A binder at this site has to satisfy two kinds of chemistry at once. The target, a sporulation and cell division repeat protein from Enterobacterales, offers strands where hydrophobic side chains lie beside an arginine, and loops carrying lysines. Greasy surface needs covering, while charged groups need either a partner or access to water.

The target sequence is: MEPPKPKVEAPPAPKPEPKPVVEEKAAPTGKAYVVQLGALKNADKVNEIVGKLRGAGYRVYTSPSTPVQGKITRILVGPDASKDKLKGSLGELKQLSGLSGVVMGYTPN

The starting binder, a nanobody, is: QVQLQESGGGLVQAGGSLRLSCAASRSIRNISIWNWYRQPPGMQRELVATIDSDGLILYADSVKGRFTISRDRARNTVYLQMNSLKPEDTGVYYCNALYDYGDSGDIYQYWGQGTQVTVSS

Modelled complex:
């Protein structure tokens, strides 16, 4: 007796358009935060950490955007409008990456 | 051998401005990250501002909008322009630079001696 096969023919329809023009206030665009998680020269390790963090659902990017072996690459988590949310994530970020991060203000250009 | 020397600290009234400078004693072509830290009285050192060679700039939330970090590669100098100063900005300000050697695996750090900033109310 075999379990039934999965039935993944069609992906779910995308959704929705915009809701509500009744929003009174847009999210603040000039205030954003990131976690500066760490700096490494090992490009493979950077890519491994980025992969783990993204797999756990974090928005992660690097500066420079392409890690180069032997060059310093910074790993950043965010941006996010909520400083408290990022601070609450520091423990899990440390467990996943081995790095202790610091929350910093990010000013988009 | 790289040495960093801060200058521009001093006593200033609240609302005033200061410009800190950090000069390297040698060419700094390989400095990837410049940092400004500060240590308020009786507190631990905290990161204030950072700039890297790709142009990423970050500020501590407490100084964002008031402080500006910049660099002059030709002069081997990084600056911190501090406007709208508050008494809580009082502390010793340290310049810090992270240096790479290609594939060595080590990230070298250089620290300045610190410059005192005192903001009176």
């Amino acid at each position: 007796m075999e379990p039934p096969k999965p039935k993944v023919e069609a992906p779910p329809a995308p959704k929705p358009e915009p809701k509500p023009v009744v929003e009174e206030k847009a999210a603040p665009t000039g205030k954003a935060y990131v976690v500066q998680l760490g700096a490494l020269k090992n490009a493979d390790k950077v890519n491994e950490i980025v992969g783990k963090l993204r797999g756990a659902g974090y928005r992660v990017y690097t500066s420079p955007s392409t890690p180069v072996q032997g060059k310093i690459t910074r790993i950043l988590v965010g941006p996010d409008a909520s400083k408290d949310k990022l601070k609450g994530s520091l423990g899990e970020l440390k467990q996943l990456s081995g790095l202790s991060g610091v929350v910093m203000g990010y000013t988009p250009n | 051998q790289v040495q960093l020397q801060e200058s521009g600290g001093g006593l200033v009234q609240a609302g005033g401005s200061l410009r800190l400078s950090c000069a390297a004693s040698r060419s700094i072509r390989n400095i990837s990250i410049w940092n400004w830290y500060r240590q308020p009285p009786g507190m631990q050192r905290e990161l204030v501002a950072t700039i890297d060679s790709d142009g990423l700039i970050l500020y501590a939330d407490s100084v964002k909008g008031r402080f500006t970090i910049s660099r002059d590669r030709a002069r081997n100098t990084v600056y911190l322009q501090m406007n709208s100063l508050k008494p809580e900005d009082t502390g010793v300000y340290y310049c810090n630079a992270l240096y790479d050697y290609g594939d060595s695996g080590d990230i070298y750090q250089y620290w300045g001696q610190g410059t005192q900033v005192t903001v009176s109310s």

Numbering runs sequentially along each chain, without an antibody scheme. Every structure and binding effect here, however plausible, is a prediction rather than a measurement.

At the start, the binder's CDR2 loop lies along the target's strands. Its T50 and D52 engage target R74, its L56 and L58 cover a hydrophobic patch, and its Y59 pairs backbone to backbone with target G105. CDR1 and CDR3 meet target I72, and CDR3 also reaches target K41. Each trial makes replacements in the binder and is compared with the current lead, initially this design.

Trial 1 combines L56V, L98Y and D100N. Predicted binding is much weaker, and the model cannot place the binder reliably. In CDR2, L56 rests against target S63, L76 and Y106, which a shorter valine may struggle to reach. But the other two replacements alter CDR3 beside target I72, so the cause is unresolved.

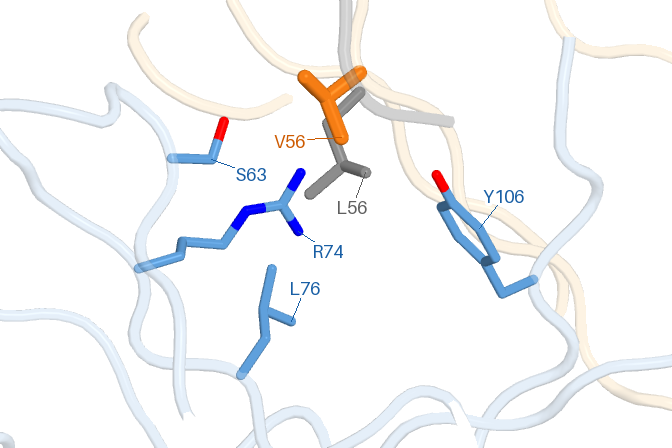
L56V laid onto the earlier pose near target S63, R74, L76 and Y106, with the old side chain gray, the new one orange and target residues blue. Here and below, any dashes link polar atoms that lie close in one sampled model; the discussion ignores those that don't recur across predictions.

Trial 2 brings S32A, I33V and G105L. With these, the binder is expected to bind more tightly, and all three enter the current lead. The smaller CDR1 residues keep their contacts, A32 with target I72 and V33 with target R74. In CDR3, glycine only grazes target K41, whereas leucine lies against it. Covering the lysine's hydrocarbon stem is a plausible gain, though no trial isolates it.

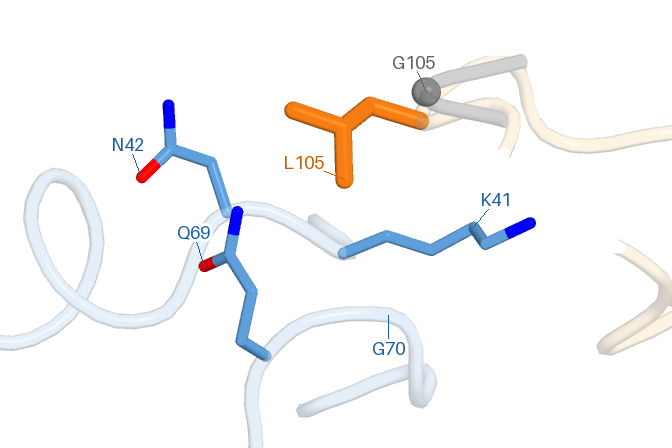
G105L beside target K41, N42, Q69 and G70.

Trial 3 makes D52N, L56I and S104V. Afterward, the binder likely binds far more loosely, with no dependable pose predicted. D52 hydrogen-bonds to target S63 and forms a salt bridge with target R74, and asparagine lacks the charge for that bridge. The other replacements add branching near the backbone, both on the hydrophobic patch and where S104 makes a backbone hydrogen bond to target K41. Any could contribute.

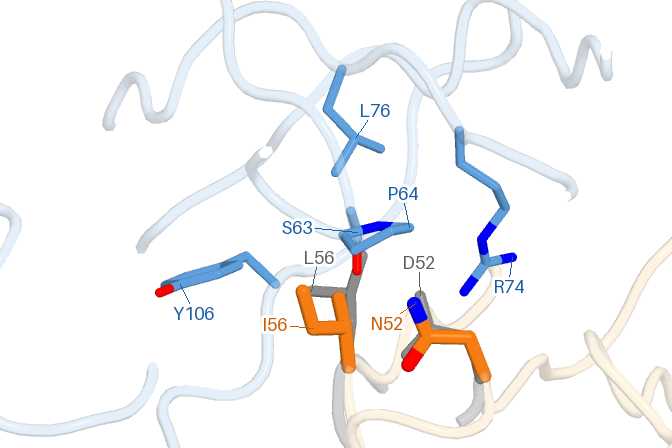
L56I and D52N laid onto the earlier pose, with target S63, P64, R74, L76 and Y106.

Trial 4 tries I57L, L98F and Y99S. The modelled complex is much less stable, and its arrangement is uncertain. The original residues touch the target only lightly, I57 around target G105 to N109, and L98 and Y99 at target I72. Such faint contacts do not explain the loss, which may instead involve the shape of the binder's loops.

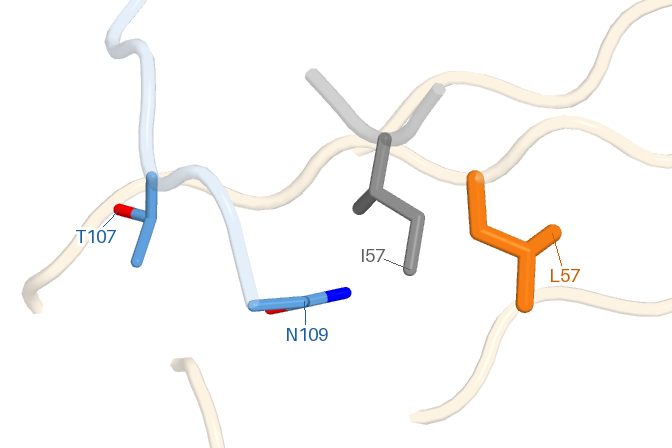
I57L near target T107 and N109.

Trial 5 makes a single replacement, I107W. Computed binding is much weaker, and no convincing pose emerges. This CDR3 isoleucine nestles among target A39, L40, K41 and I72. Tryptophan is also hydrophobic, but its broad, rigid rings are probably too large for the space.

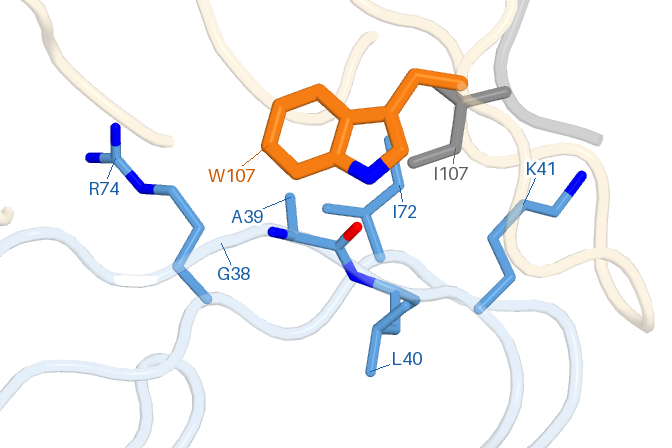
I107W laid onto the earlier pose, among target A39, L40, K41, I72 and R74.

Trial 6 tests L98M. With it, the binder is expected to bind about as tightly, and the current lead stays. Leucine brushes target I72, and the flexible methionine brushes both I72 and A39. Elsewhere, binder K64 loses its contact with target G105. These small differences seem to add up to little.

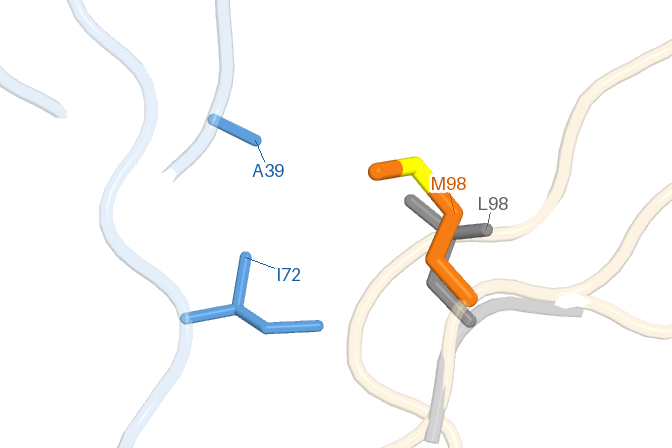
L98M near target A39 and I72.

Trial 7 combines L56K, D106K and I107V. After these, the binder is predicted to bind far more loosely and has no reliable placement. One new lysine puts charge on the hydrophobic patch near target R74, and the other replaces an acid whose backbone bonds to target K41. Repulsion is plausible at both places, although the simultaneous trimming of I107 prevents a firm assignment.

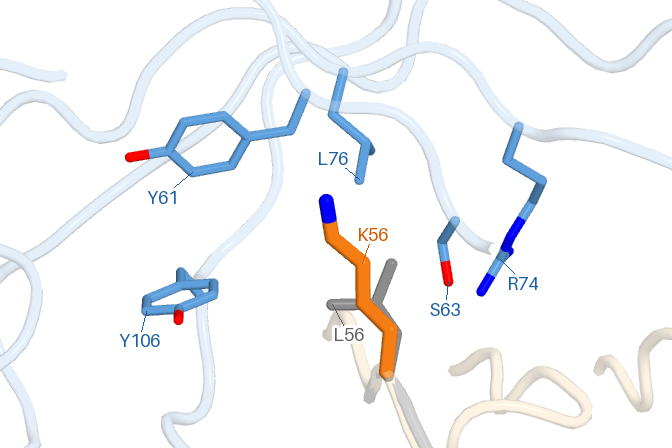
L56K laid onto the earlier pose, with target Y61, S63, R74, L76 and Y106.

Trial 8 brings T50S, I57W and S104L. The resulting complex is computed to be much less stable, with an unsettled geometry. Serine retains the hydroxyl that lets T50 hydrogen-bond to target R74, but gives up a methyl group. The other replacements add bulk at the lightly touching position 57 and next to target K41. Crowding is possible, but the effects cannot be separated.

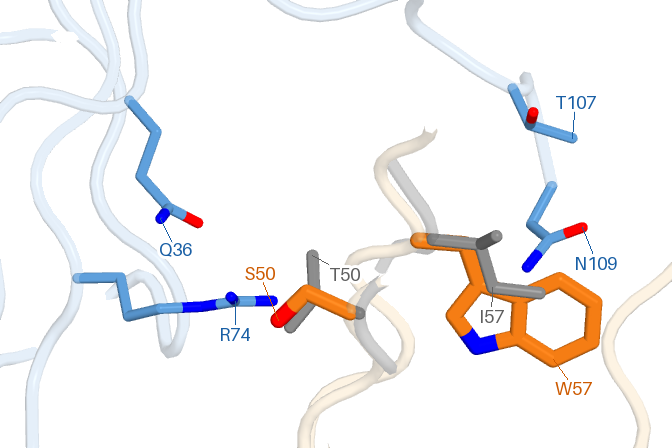
I57W and T50S laid onto the earlier pose, with target Q36, R74, T107 and N109.

Trial 9 changes one residue, A32Y. Predicted binding is much weaker. Like alanine, tyrosine contacts target I72, and it also reaches target P64 and hydrogen-bonds to the backbone of target S63. However, the binder shifts position, suggesting that room for the ring comes at the expense of the wider fit. Extra contacts at one residue need not improve an interface.

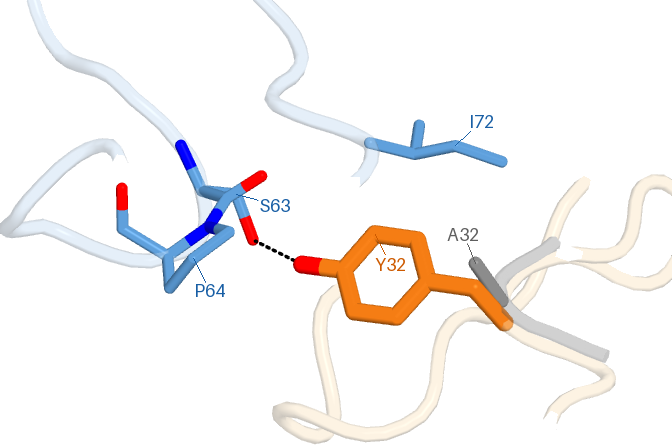
A32Y with target S63, P64 and I72.

Trial 10 introduces G102D. With it, the binder is expected to bind more tightly, and this becomes the current lead. The CDR3 glycine has no consistent target contact, while aspartate just reaches target K41 and G70. A negative charge near the lysine probably helps, and replacing glycine may also steady the loop.

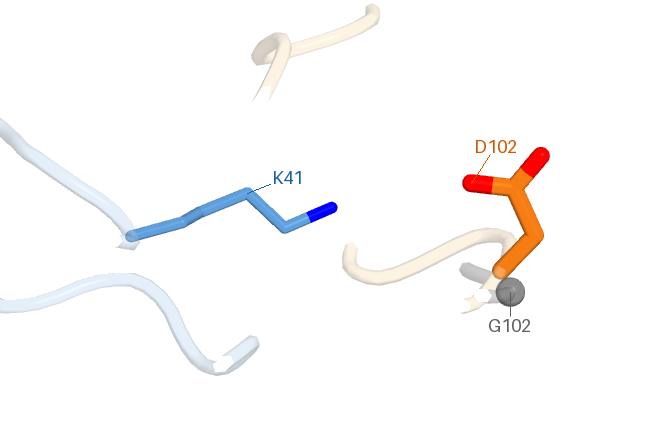
G102D near target K41.

Trial 11 makes N35D, L56N and S104D. Afterward, the binder likely binds much more loosely, and its modelled position is unreliable. The new acids fall near positive residues, since N35 skims target R74 and S104 bonds to target K41. Meanwhile, asparagine puts a polar group where L56 covers target L76 and Y106. Losing that cover may outweigh any attraction, though the acids could carry costs too.

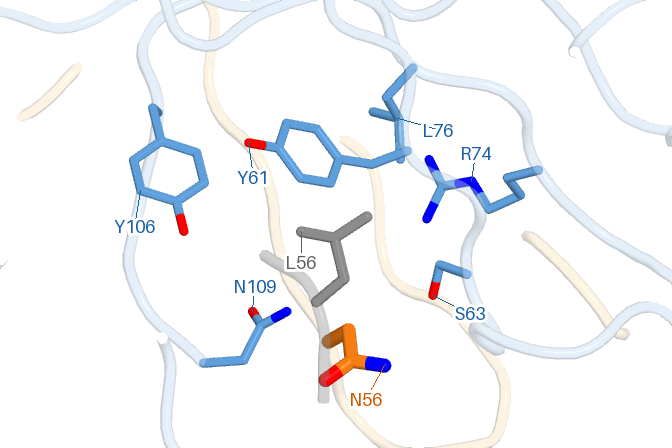
L56N with target Y61, S63, R74, L76, Y106 and N109.

Trial 12 combines Y99S, L105G and I107T. The predicted complex is far less stable and lacks a trustworthy pose. Y99 has only a glancing contact with target I72, but L105 lies against target K41 and N42, and I107 against target A39, K41 and I72. Removing one of those side chains and making the other polar plausibly strips away too much hydrophobic cover.

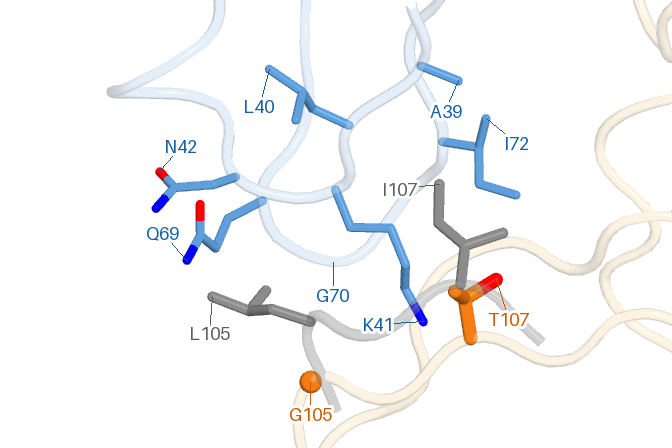
I107T and L105G laid onto the earlier pose, with target A39, K41, N42, Q69 and I72.

Trial 13 tests Y99V. Computed binding is about the same, so the current lead is kept. Valine retains the faint contact with target I72 and also grazes target K41. The pose moves, and binder K64 loses a hydrogen bond to the backbone of target Y106. The aromatic ring appears dispensable here.

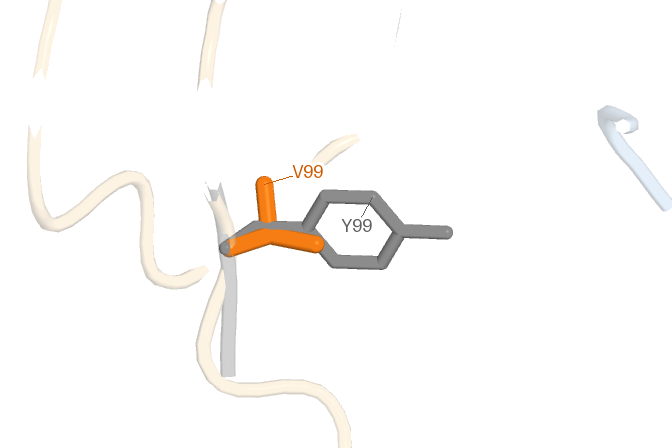
Y99V, with the old binder laid onto the new pose and no target residue close enough to draw.

Trial 14 brings D52L, L98M and S104D. With these, the binder is expected to bind much less tightly. L52 touches target S63 and L76, but loses the hydrogen bond to S63 and the salt bridge to target R74. Binder V33 and T50 also let go of R74, and L56 leaves L76. In CDR3, D104 keeps the backbone bond to target K41 and M98 makes only light contacts. New links from binder D54 to target S63 and binder Y59 to target T107 evidently fall short. The unravelling around the arginine points toward D52L, although it is not tested alone.

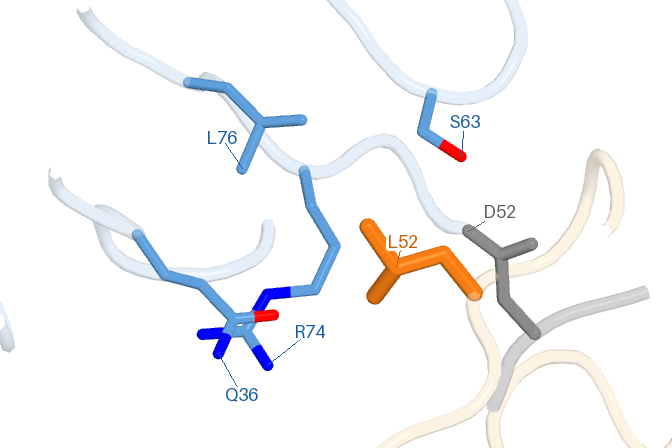
D52L with target Q36, S63, R74 and L76.

Trial 15 tries D52F, S104G and I107P. After these, the binder is predicted to bind far more loosely, with no credible placement. Phenylalanine cannot supply the salt bridge to target R74. Glycine adds flexibility where the binder's backbone bonds to target K41, and proline constrains the residue beside target A39 and I72. Both loops may suffer.

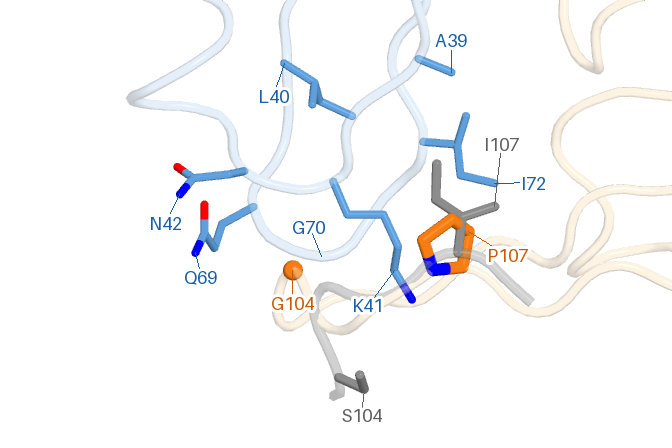
I107P and S104G laid onto the earlier pose, with target A39, L40, K41, N42 and I72.

Trial 16 combines Y99S, D106E and I107V. The modelled complex is more stable, and all three join the current lead. S99 still skims target I72, and E106 keeps both the negative charge and the backbone bond to target K41. V107 holds target K41 and I72 but gives up A39.

The interface also adjusts elsewhere. Binder T50 settles against target R74, L56 gains a backbone hydrogen bond to that arginine, and D100 meets target K41. In exchange, L56 leaves target Y106, L58 leaves target Q36, and K64 loses a bond to the backbone of target A32. The gain may come from this overall resettling. Y99S and I107V both appear in earlier losing combinations, so a poor group result does not condemn each member.

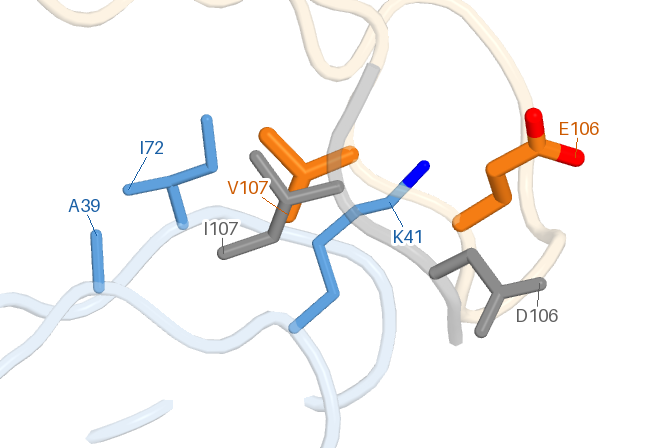
I107V and D106E, with the old binder laid onto the new pose, beside target A39, K41 and I72.

Trial 17 returns to L98M. Predicted binding is now much weaker, and the pose is no longer dependable. L98 only brushes target A39 and I72, so its contacts do not explain the drop. The same replacement is roughly neutral in trial 6, which suggests that the intervening CDR3 changes leave the loop less tolerant here.

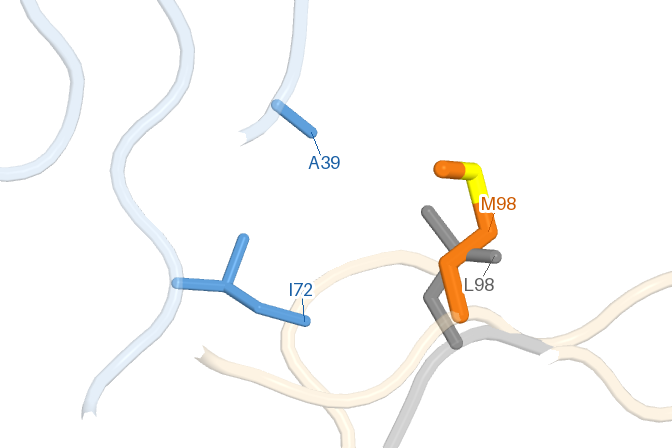
L98M laid onto the earlier pose, near target A39 and I72.

The best design overall comes from trial 16 and carries S32A, I33V, Y99S, G102D, G105L, D106E and I107V. It is predicted to bind far better than the start, with a confidently modelled interface.

Its sequence is: QVQLQESGGGLVQAGGSLRLSCAASRSIRNIAVWNWYRQPPGMQRELVATIDSDGLILYADSVKGRFTISRDRARNTVYLQMNSLKPEDTGVYYCNALSDYDDSLEVYQYWGQGTQVTVSS

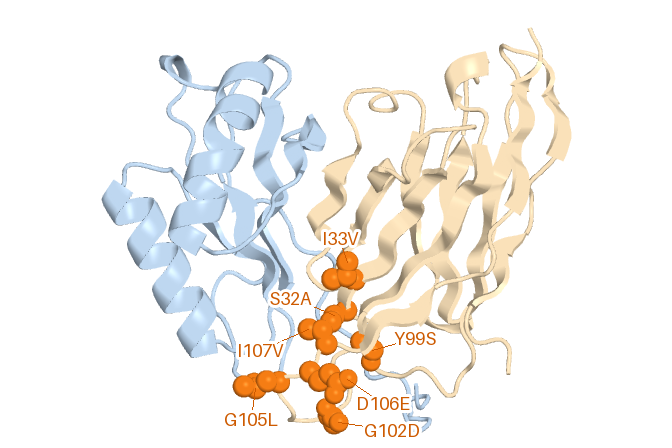
The final complex, with the target pale blue, the binder pale orange and side chains that differ from the start as orange spheres.

Along the target's strands, the predictions favor keeping the original CDR2 chemistry. Binder D52 and T50 provide an acid and a hydroxyl for target R74, L56 covers target L76, and L58 covers target V34, M104 and Y106. The Y59 backbone pairing persists, as do framework contacts from L47 to target M104 and D61 to target Y33 and K83. Every variant that replaces D52 or L56 fares badly, though always alongside other changes.

Around target K41 and I72, the predictions favor a CDR3 that mixes acids with modest hydrophobic side chains. In the final model, binder D102 forms a salt bridge with K41, the backbones of D102, S104 and E106 hydrogen-bond to it, and L105 and V107 lie against it. Binder D100 bonds to target K71 and I72, and a small A32 in CDR1 fits beside I72. The modelled outcomes argue against large aromatics at binder positions 32 and 107, and more tentatively against new positive charge near target K41 or R74. They also favor keeping binder L98, whose light contact with the target understates how much a replacement can matter.